Interviewer: The target is Y4kP, a bacterial toxin, or possibly one domain of it. Its sequence is: MKIVWSRKALGDLSAIRAYIARDNPAAARRMVLHLVETLETTLPGAPHIGRPGRIFGTREFVVTGTPYLVPYRVQNETIHLLRLYHGARRWPDAL

The starting design is a 65-residue minibinder: MDSEILRKFLELKFDAGNFASDIIERTVMQYGGVSKKNARILVRIMLKGEAKTVEEFLKEVEKYQ

Predicted complex (target, then binder):
């Protein structure tokens, strides 16, 4: 199944990288790689693995070994990555 | 815009250094508007180090669109 990164999700990924890189550039690179590879290798083979999301019609996947939660939607044989949130942070009612 | 998304992915790839080649291939197909065959050629160009910057690689992508 195909994955599409929304502009917001890609922006969230860039922000995660930048935040970690302030103190540890090598850890930032490892986190970006881990997030991308886990999502791209997991969701296409198991698109319903995430729990039903807070917002109707979405699912949420927690990336193993990280605090990051990924809201996504499956539509027309396509997985749409909507956001990447740190699980300890408050996030908006709408995606 | 697809070209903006592709650029951001490439910036992360060149920074991180080790995205799997099939992820690069899918990204270039999806956001670069190239066939699977041409995406595989572009992946080889990247892996051989023939395009060392995001800008150089984007110029290669344009040749195969």
């Amino acid at each position: 199944m195909k994955i599409v990164w929304s502009r917001k999700a890609l922006g969230d990924l860039s922000a995660i990288r930048a935040y970690i890189a302030r103190d540890n550039p090598a850890a930032a690179r490892r986190m970006v790689l881990h997030l991308v590879e886990t999502l791209e290798t997991t969701l296409p083979g198991a698109p319903h693995i995430g729990r039903p999301g807070r917002i109707f019609g979405t699912r949420e996947f927690v990336v193993t070994g990280t605090p990051y939660l990924v809201p996504y939607r499956v539509q027309n044989e396509t997985i749409h990555l909507l956001r990447l949130y740190h699980g300890a942070r408050r996030w908006p009612d709408a995606l | 815009m697809d070209s903006e998304i592709l650029r951001k992915f490439l910036e992360l790839k060149f920074d991180a250094g080790n995205f799997a080649s099939d992820i690069i291939e899918r990204t270039v197909m999806q956001y670069g508007g190239v066939s699977k065959k041409n995406a595989r050629i572009l992946v080889r160009i990247m892996l051989k180090g023939e395009a060392k910057t995001v800008e150089e690689f984007l110029k290669e992508v344009e040749k195969y669109q």

Where does it sit?

Designer: Its first two helices and their connecting loop lie across a helical face of the target and an adjoining strand. The site mixes hydrophobic residues, such as Leu10, Leu13, Val32 and Val36, with charged ones, such as Arg7, Arg17 and Glu40. Every structure and outcome here is a computer prediction, with no binding measured.

Interviewer: The first round swaps I5T in the binder's first helix, where Ile5 rests against target Leu10. Is predicted binding tighter, looser or the same?

Designer: Tighter, so this becomes the working design. Thr5 lies against target Arg7, and binder Arg26 gains a hydrogen bond to the backbone of target Ile3. A small polar side chain may suit this charged edge.

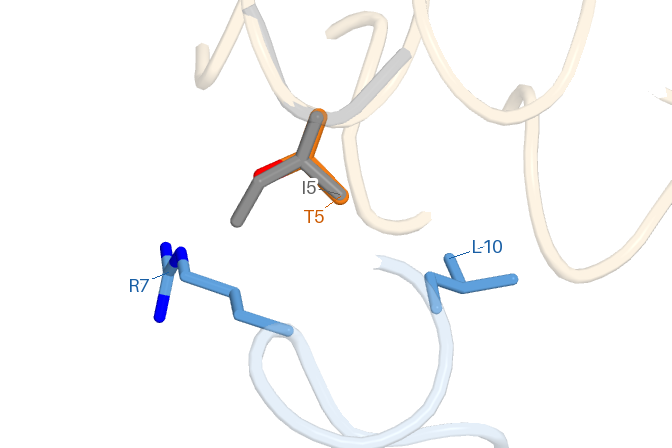
I5T beside target Arg7 and Leu10, with the old side chain gray, the new one orange and target residues blue. Each close-up shows one of several predicted models, with close polar atoms joined by dashes; some don't hold up in repeat predictions, and the text doesn't count them.

Interviewer: Phe9, one turn along, touches target Leu10. Does F9P make a stronger predicted binder, a weaker one, or no change?

Designer: Much weaker, with no reliable pose. Proline removes the aromatic ring and probably disrupts the helix.

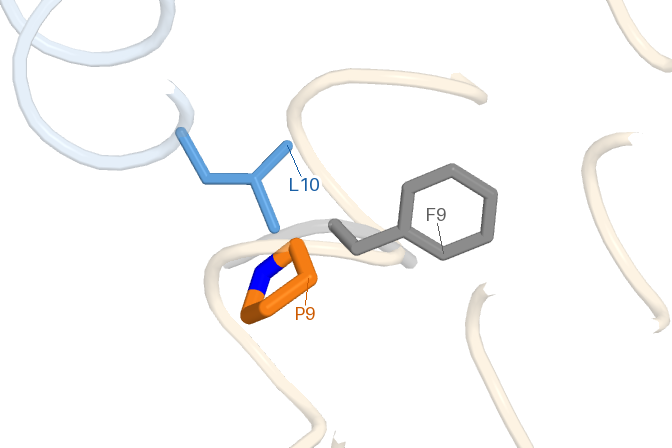
F9P beside target Leu10.

Interviewer: Asp2, ahead of that helix, forms a salt bridge with target Arg7. Is D2Y predicted to be stronger or weaker than the working design?

Designer: Far weaker, and its placement is uncertain. Tyrosine is neutral, so the lost charge pairing is a likely cause.

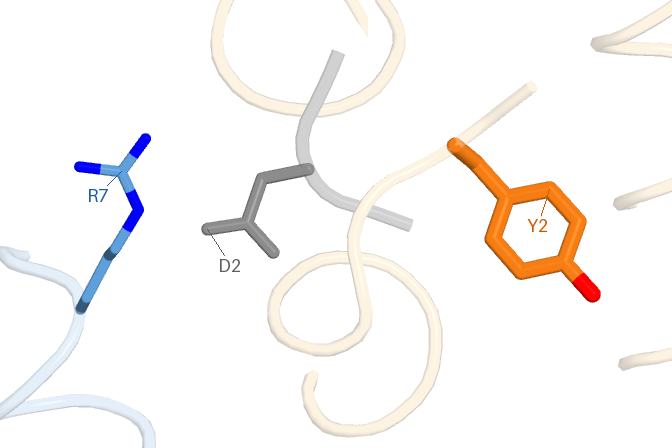
D2Y beside target Arg7.

Interviewer: D2N alters that same salt-bridging residue, together with L12I in the first helix, where Leu12 touches target Leu13, Ser14, Arg17 and Val32. A predicted upgrade?

Designer: No, a steep downgrade, without a dependable pose. Asparagine also lacks the charge, but this round cannot separate the two swaps.

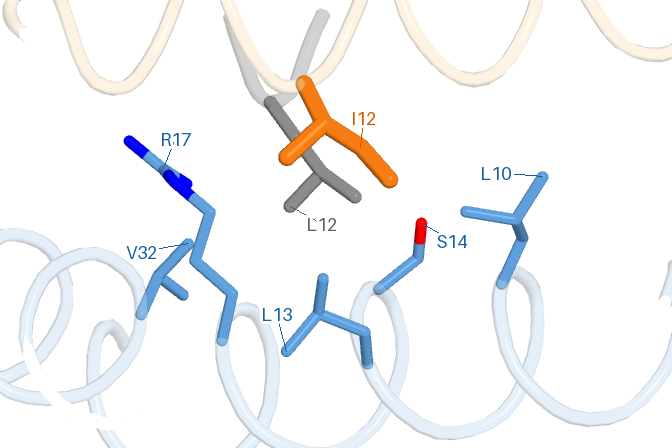
L12I among target Leu13, Ser14, Arg17 and Val32.

Interviewer: Phe19, in the connecting loop, sits against target Val32 and Val36. Your verdict on F19M?

Designer: Much looser predicted binding, with no clear docking. Flexible methionine may be a poor substitute for a rigid ring on those valines.

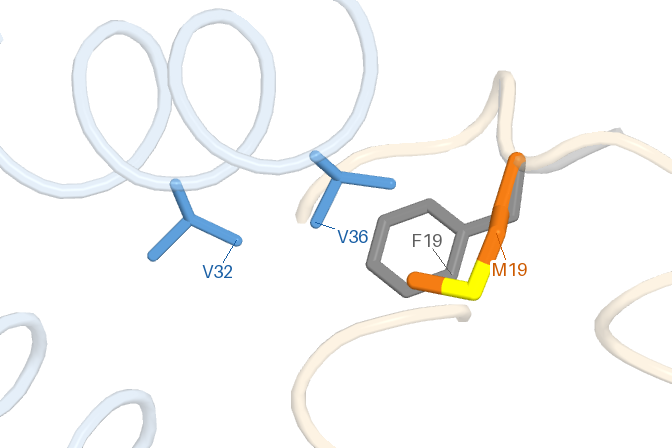
F19M beside target Val32 and Val36.

Interviewer: Ala16, late in the first helix, touches target Val32. Which bin for A16P: stronger, weaker or unchanged?

Designer: Far weaker in the prediction, and no trustworthy pose emerges. Proline cannot donate a backbone hydrogen bond and probably distorts the helix end.

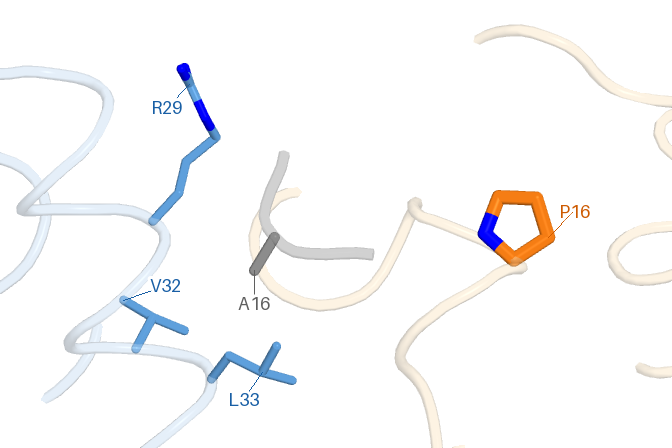
A16P near target Arg29, Val32 and Leu33.

Interviewer: Back to Phe19, on target Val32 and Val36. How does F19Y compare with the working design?

Designer: It is predicted to be much weaker, with its position unresolved. Only a hydroxyl is added, which suggests this hydrophobic patch has no room or partner for it.

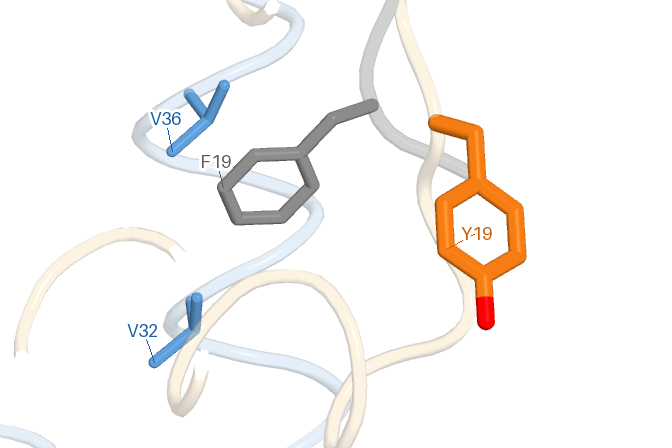
F19Y beside target Val32 and Val36.

Interviewer: Is L12F, replacing the leucine that touches target Leu13, Ser14, Arg17 and Val32, an upgrade?

Designer: No, a predicted downgrade. Phe12 keeps three of those partners but loses Arg17, and the binder's Asp2 salt bridge and Phe19 contact with target Val32 go too. The larger ring may nudge the helix out of place.

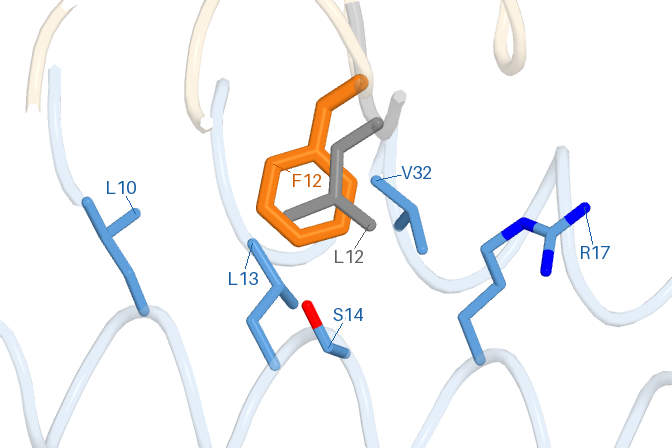
L12F among target Leu13, Ser14, Arg17 and Val32.

Interviewer: Now L12F comes with R26Q in the second helix. Arg26 touches target Lys2, bonds to the Ile3 backbone and pairs with Glu40. Tighter, looser or the same?

Designer: Looser, as modelled. Phe12 keeps the leucine's partners this time, while Gln26 trades the arginine's for target Val4. L12F already falls behind alone, so the cost of R26Q is unclear.

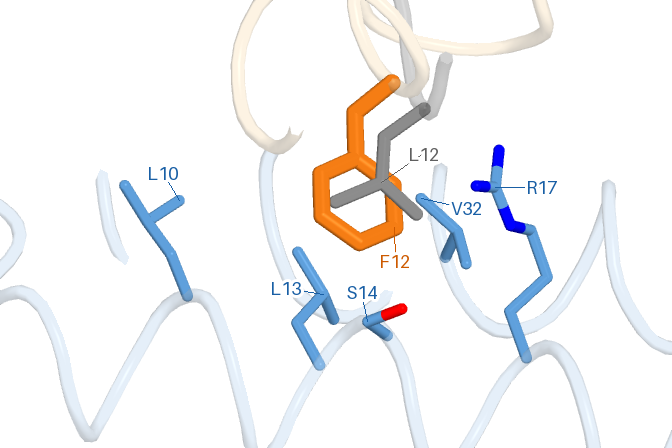
L12F beside target Leu10, Leu13, Ser14, Arg17 and Val32.

Interviewer: Ile23, also in the second helix, leans on target Glu40. Does I23H go under stronger, weaker or unchanged?

Designer: Much weaker by prediction, lacking a credible pose. With target Trp5 and Val36 nearby, the spot may prefer an aliphatic side chain to a polar ring.

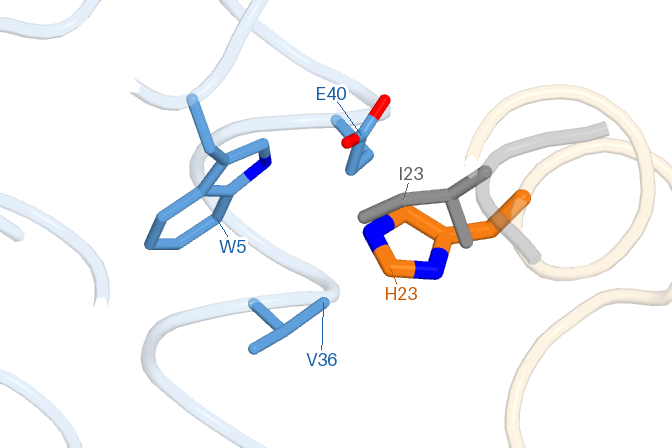
I23H near target Trp5, Val36 and Glu40.

Interviewer: F19Y and I23E together change the residues on the target's two valines and on Glu40. Stronger or weaker than the working design?

Designer: Predicted far weaker, again with no settled placement. Glu23 could repel target Glu40, but F19Y alone is enough to give this result.

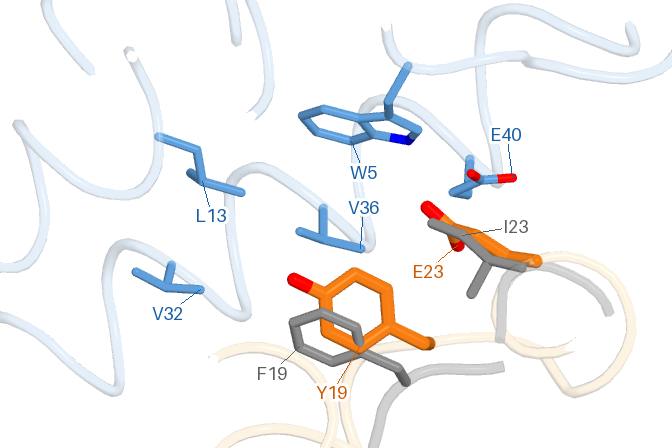
F19Y and I23E near target Val32, Val36 and Glu40.

Interviewer: Gln30, further along the second helix, only grazes target Val4 and Trp5. Is Q30N an upgrade?

Designer: No, the prediction is a downgrade. Asn30 gains contact with target Lys2 and a hydrogen bond to the Ile3 backbone, but binder Arg26 loses exactly those. The arginine may be the better partner for that strand.

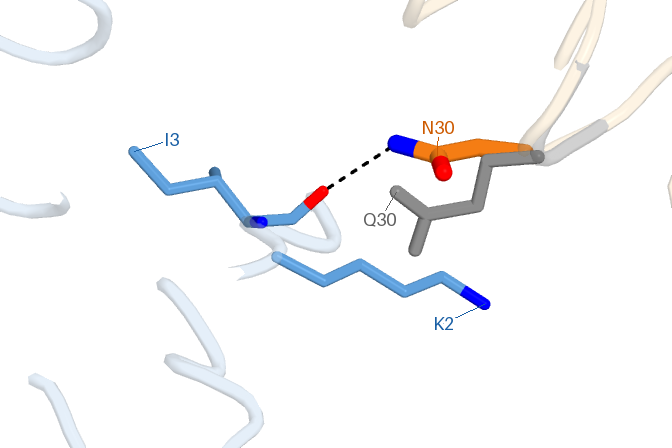
Q30N beside target Lys2 and Ile3.

Interviewer: Next is L12I by itself, at the leucine touching target Leu13, Ser14, Arg17 and Val32. Your verdict?

Designer: Much tighter predicted binding, and it joins I5T in the working design. Ile12 touches only target Leu13 and Ser14, but binder Asp15 gains a salt bridge with target Arg17, and binder Asn18 a hydrogen bond to target Glu37. Isoleucine's branching near the backbone may let its neighbours settle better. This also points to D2N as the trouble in the earlier pair.

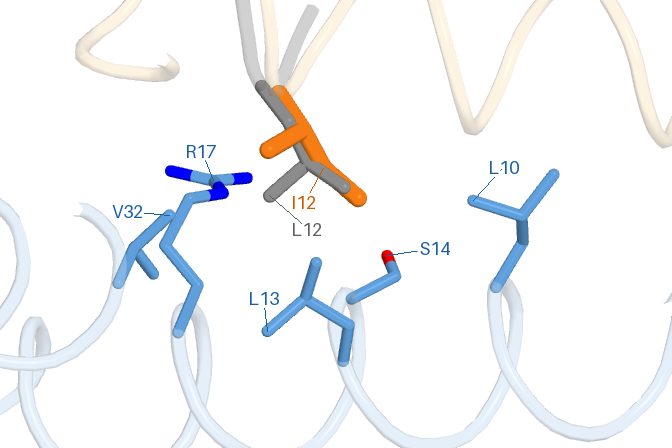
L12I beside target Leu10, Leu13, Ser14, Arg17 and Val32.

Interviewer: Asp22, early in the second helix, has no lasting contact with the target. Which bin for D22R?

Designer: Far weaker, as computed. Arg22 makes no lasting contact either, yet the binder shifts, and its Thr5 leaves target Arg7. The contacts don't explain why; reversing the charge might unsettle the binder's own helix.

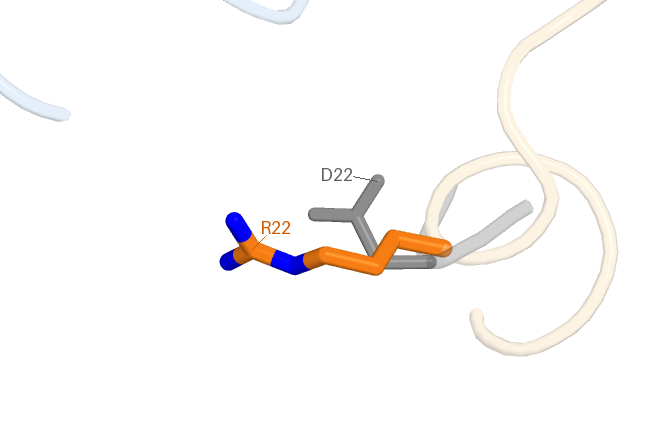
D22R, with no target residue close enough to draw.

Interviewer: Asn18, in the loop, touches target Leu33 and bonds to Glu37, while Ile23 rests on target Glu40. Is N18L with I23N stronger or weaker than the working design?

Designer: Much weaker in the prediction, with no convincing pose. Leucine cannot make that side-chain hydrogen bond, and asparagine removes hydrophobic surface at 23. Either could be responsible.

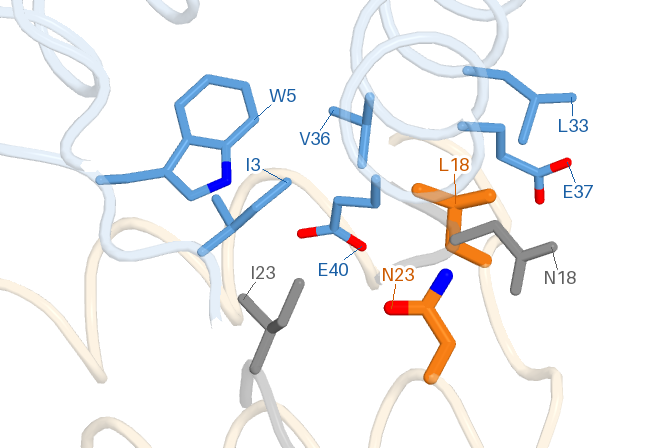
N18L and I23N near target Leu33, Val36, Glu37 and Glu40.

Interviewer: Ala20, also in the loop, has a backbone hydrogen bond to target Glu40. Is A20T an upgrade?

Designer: No, a large predicted downgrade. The binder moves, that bond disappears, and Thr20 merely brushes target Glu37. The loop may have no space for a branched side chain.

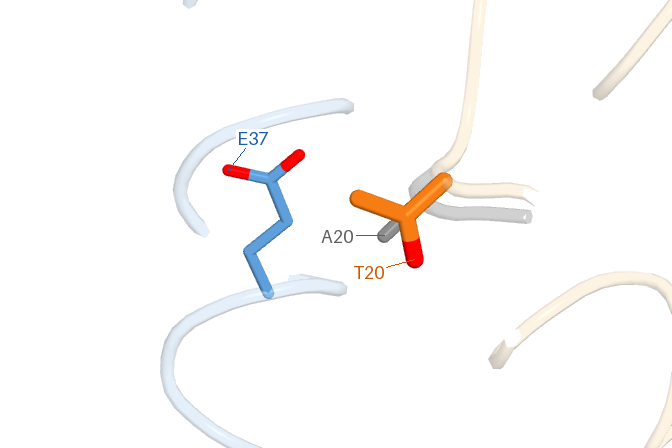
A20T beside target Glu37.

Interviewer: I23L changes the residue on target Glu40, and Q30H the one grazing target Val4 and Trp5. Together, are they tighter, looser or the same?

Designer: Tighter by prediction, so both enter the working design. Leu23 stays on Glu40, and His30 settles against Val4. Binder Asp15 gains a salt bridge with target Arg29, and binder Phe19 regains target Val32. Keeping 23 aliphatic while improving strand contact may help, but neither swap can be credited alone.

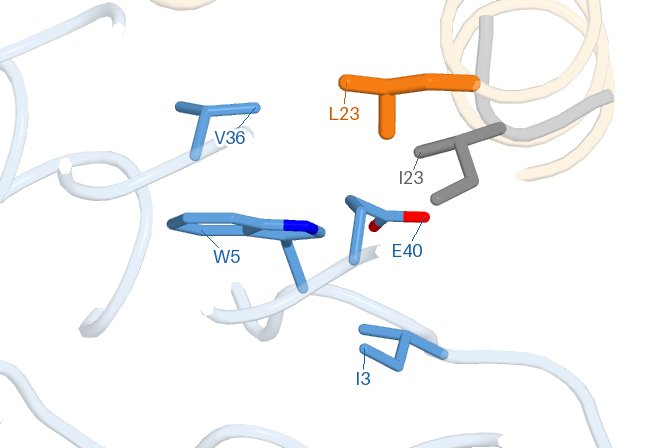
I23L near target Ile3, Trp5, Val36 and Glu40.

Interviewer: Arg26 engages target Lys2, Ile3 and Glu40. Tyr31 bonds to the backbone of target Trp5 and Arg7, and lies against Arg7 and Leu10. Where do you sort R26A with Y31H?

Designer: Under much weaker predicted binders, with no secure pose. Alanine cannot make arginine's side-chain bonds, and histidine lacks tyrosine's reach. Both plausibly weaken the hold on the target's strand, in unknown shares.

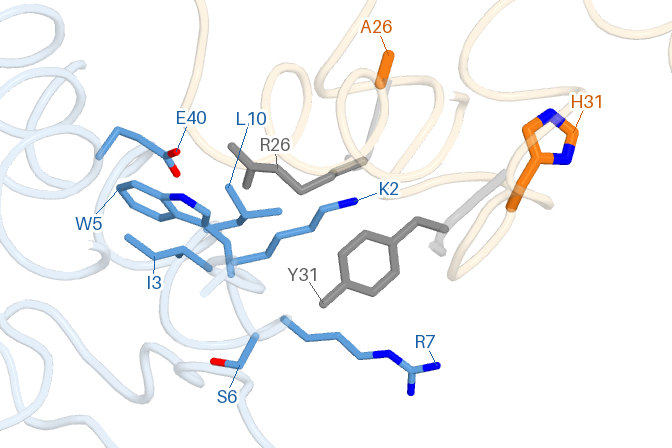
R26A and Y31H near target Lys2, Ile3, Trp5, Arg7, Leu10 and Glu40.

Interviewer: Which design comes out best overall?

Designer: The one carrying I5T, L12I, I23L and Q30H. Its modelled interface is confident, and it is predicted to bind far better than the start: MDSETLRKFLEIKFDAGNFASDLIERTVMHYGGVSKKNARILVRIMLKGEAKTVEEFLKEVEKYQ

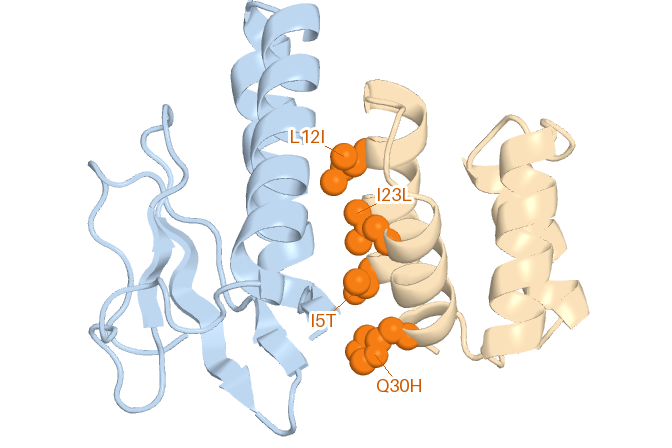
The final complex, with the target pale blue, the binder pale orange and the changed side chains as orange spheres.

Interviewer: So what does this target want from a binder?

Designer: The predictions favor a hydrophobic centre: binder Phe9 on target Leu10, Ile12 on Leu13, small Ala16 on Leu33, and Phe19 on Val32, Leu33 and Val36, with an aliphatic residue at 23. Around it, they favor binder Asp2 and Thr5 at target Arg7, and Asp15 between target Arg17 and Arg29. Binder Arg26 and Tyr31 supply hydrogen bonds to the target's backbone, with His30 alongside and Arg26 also pairing with target Glu40.

They disfavor proline in the first helix, losing the negative charge at 2, a bulky ring at 12, methionine or tyrosine at 19, threonine at 20, histidine at 23 and asparagine at 30. Even Asp22, with no steady hold on the target, appears better kept than turned into arginine.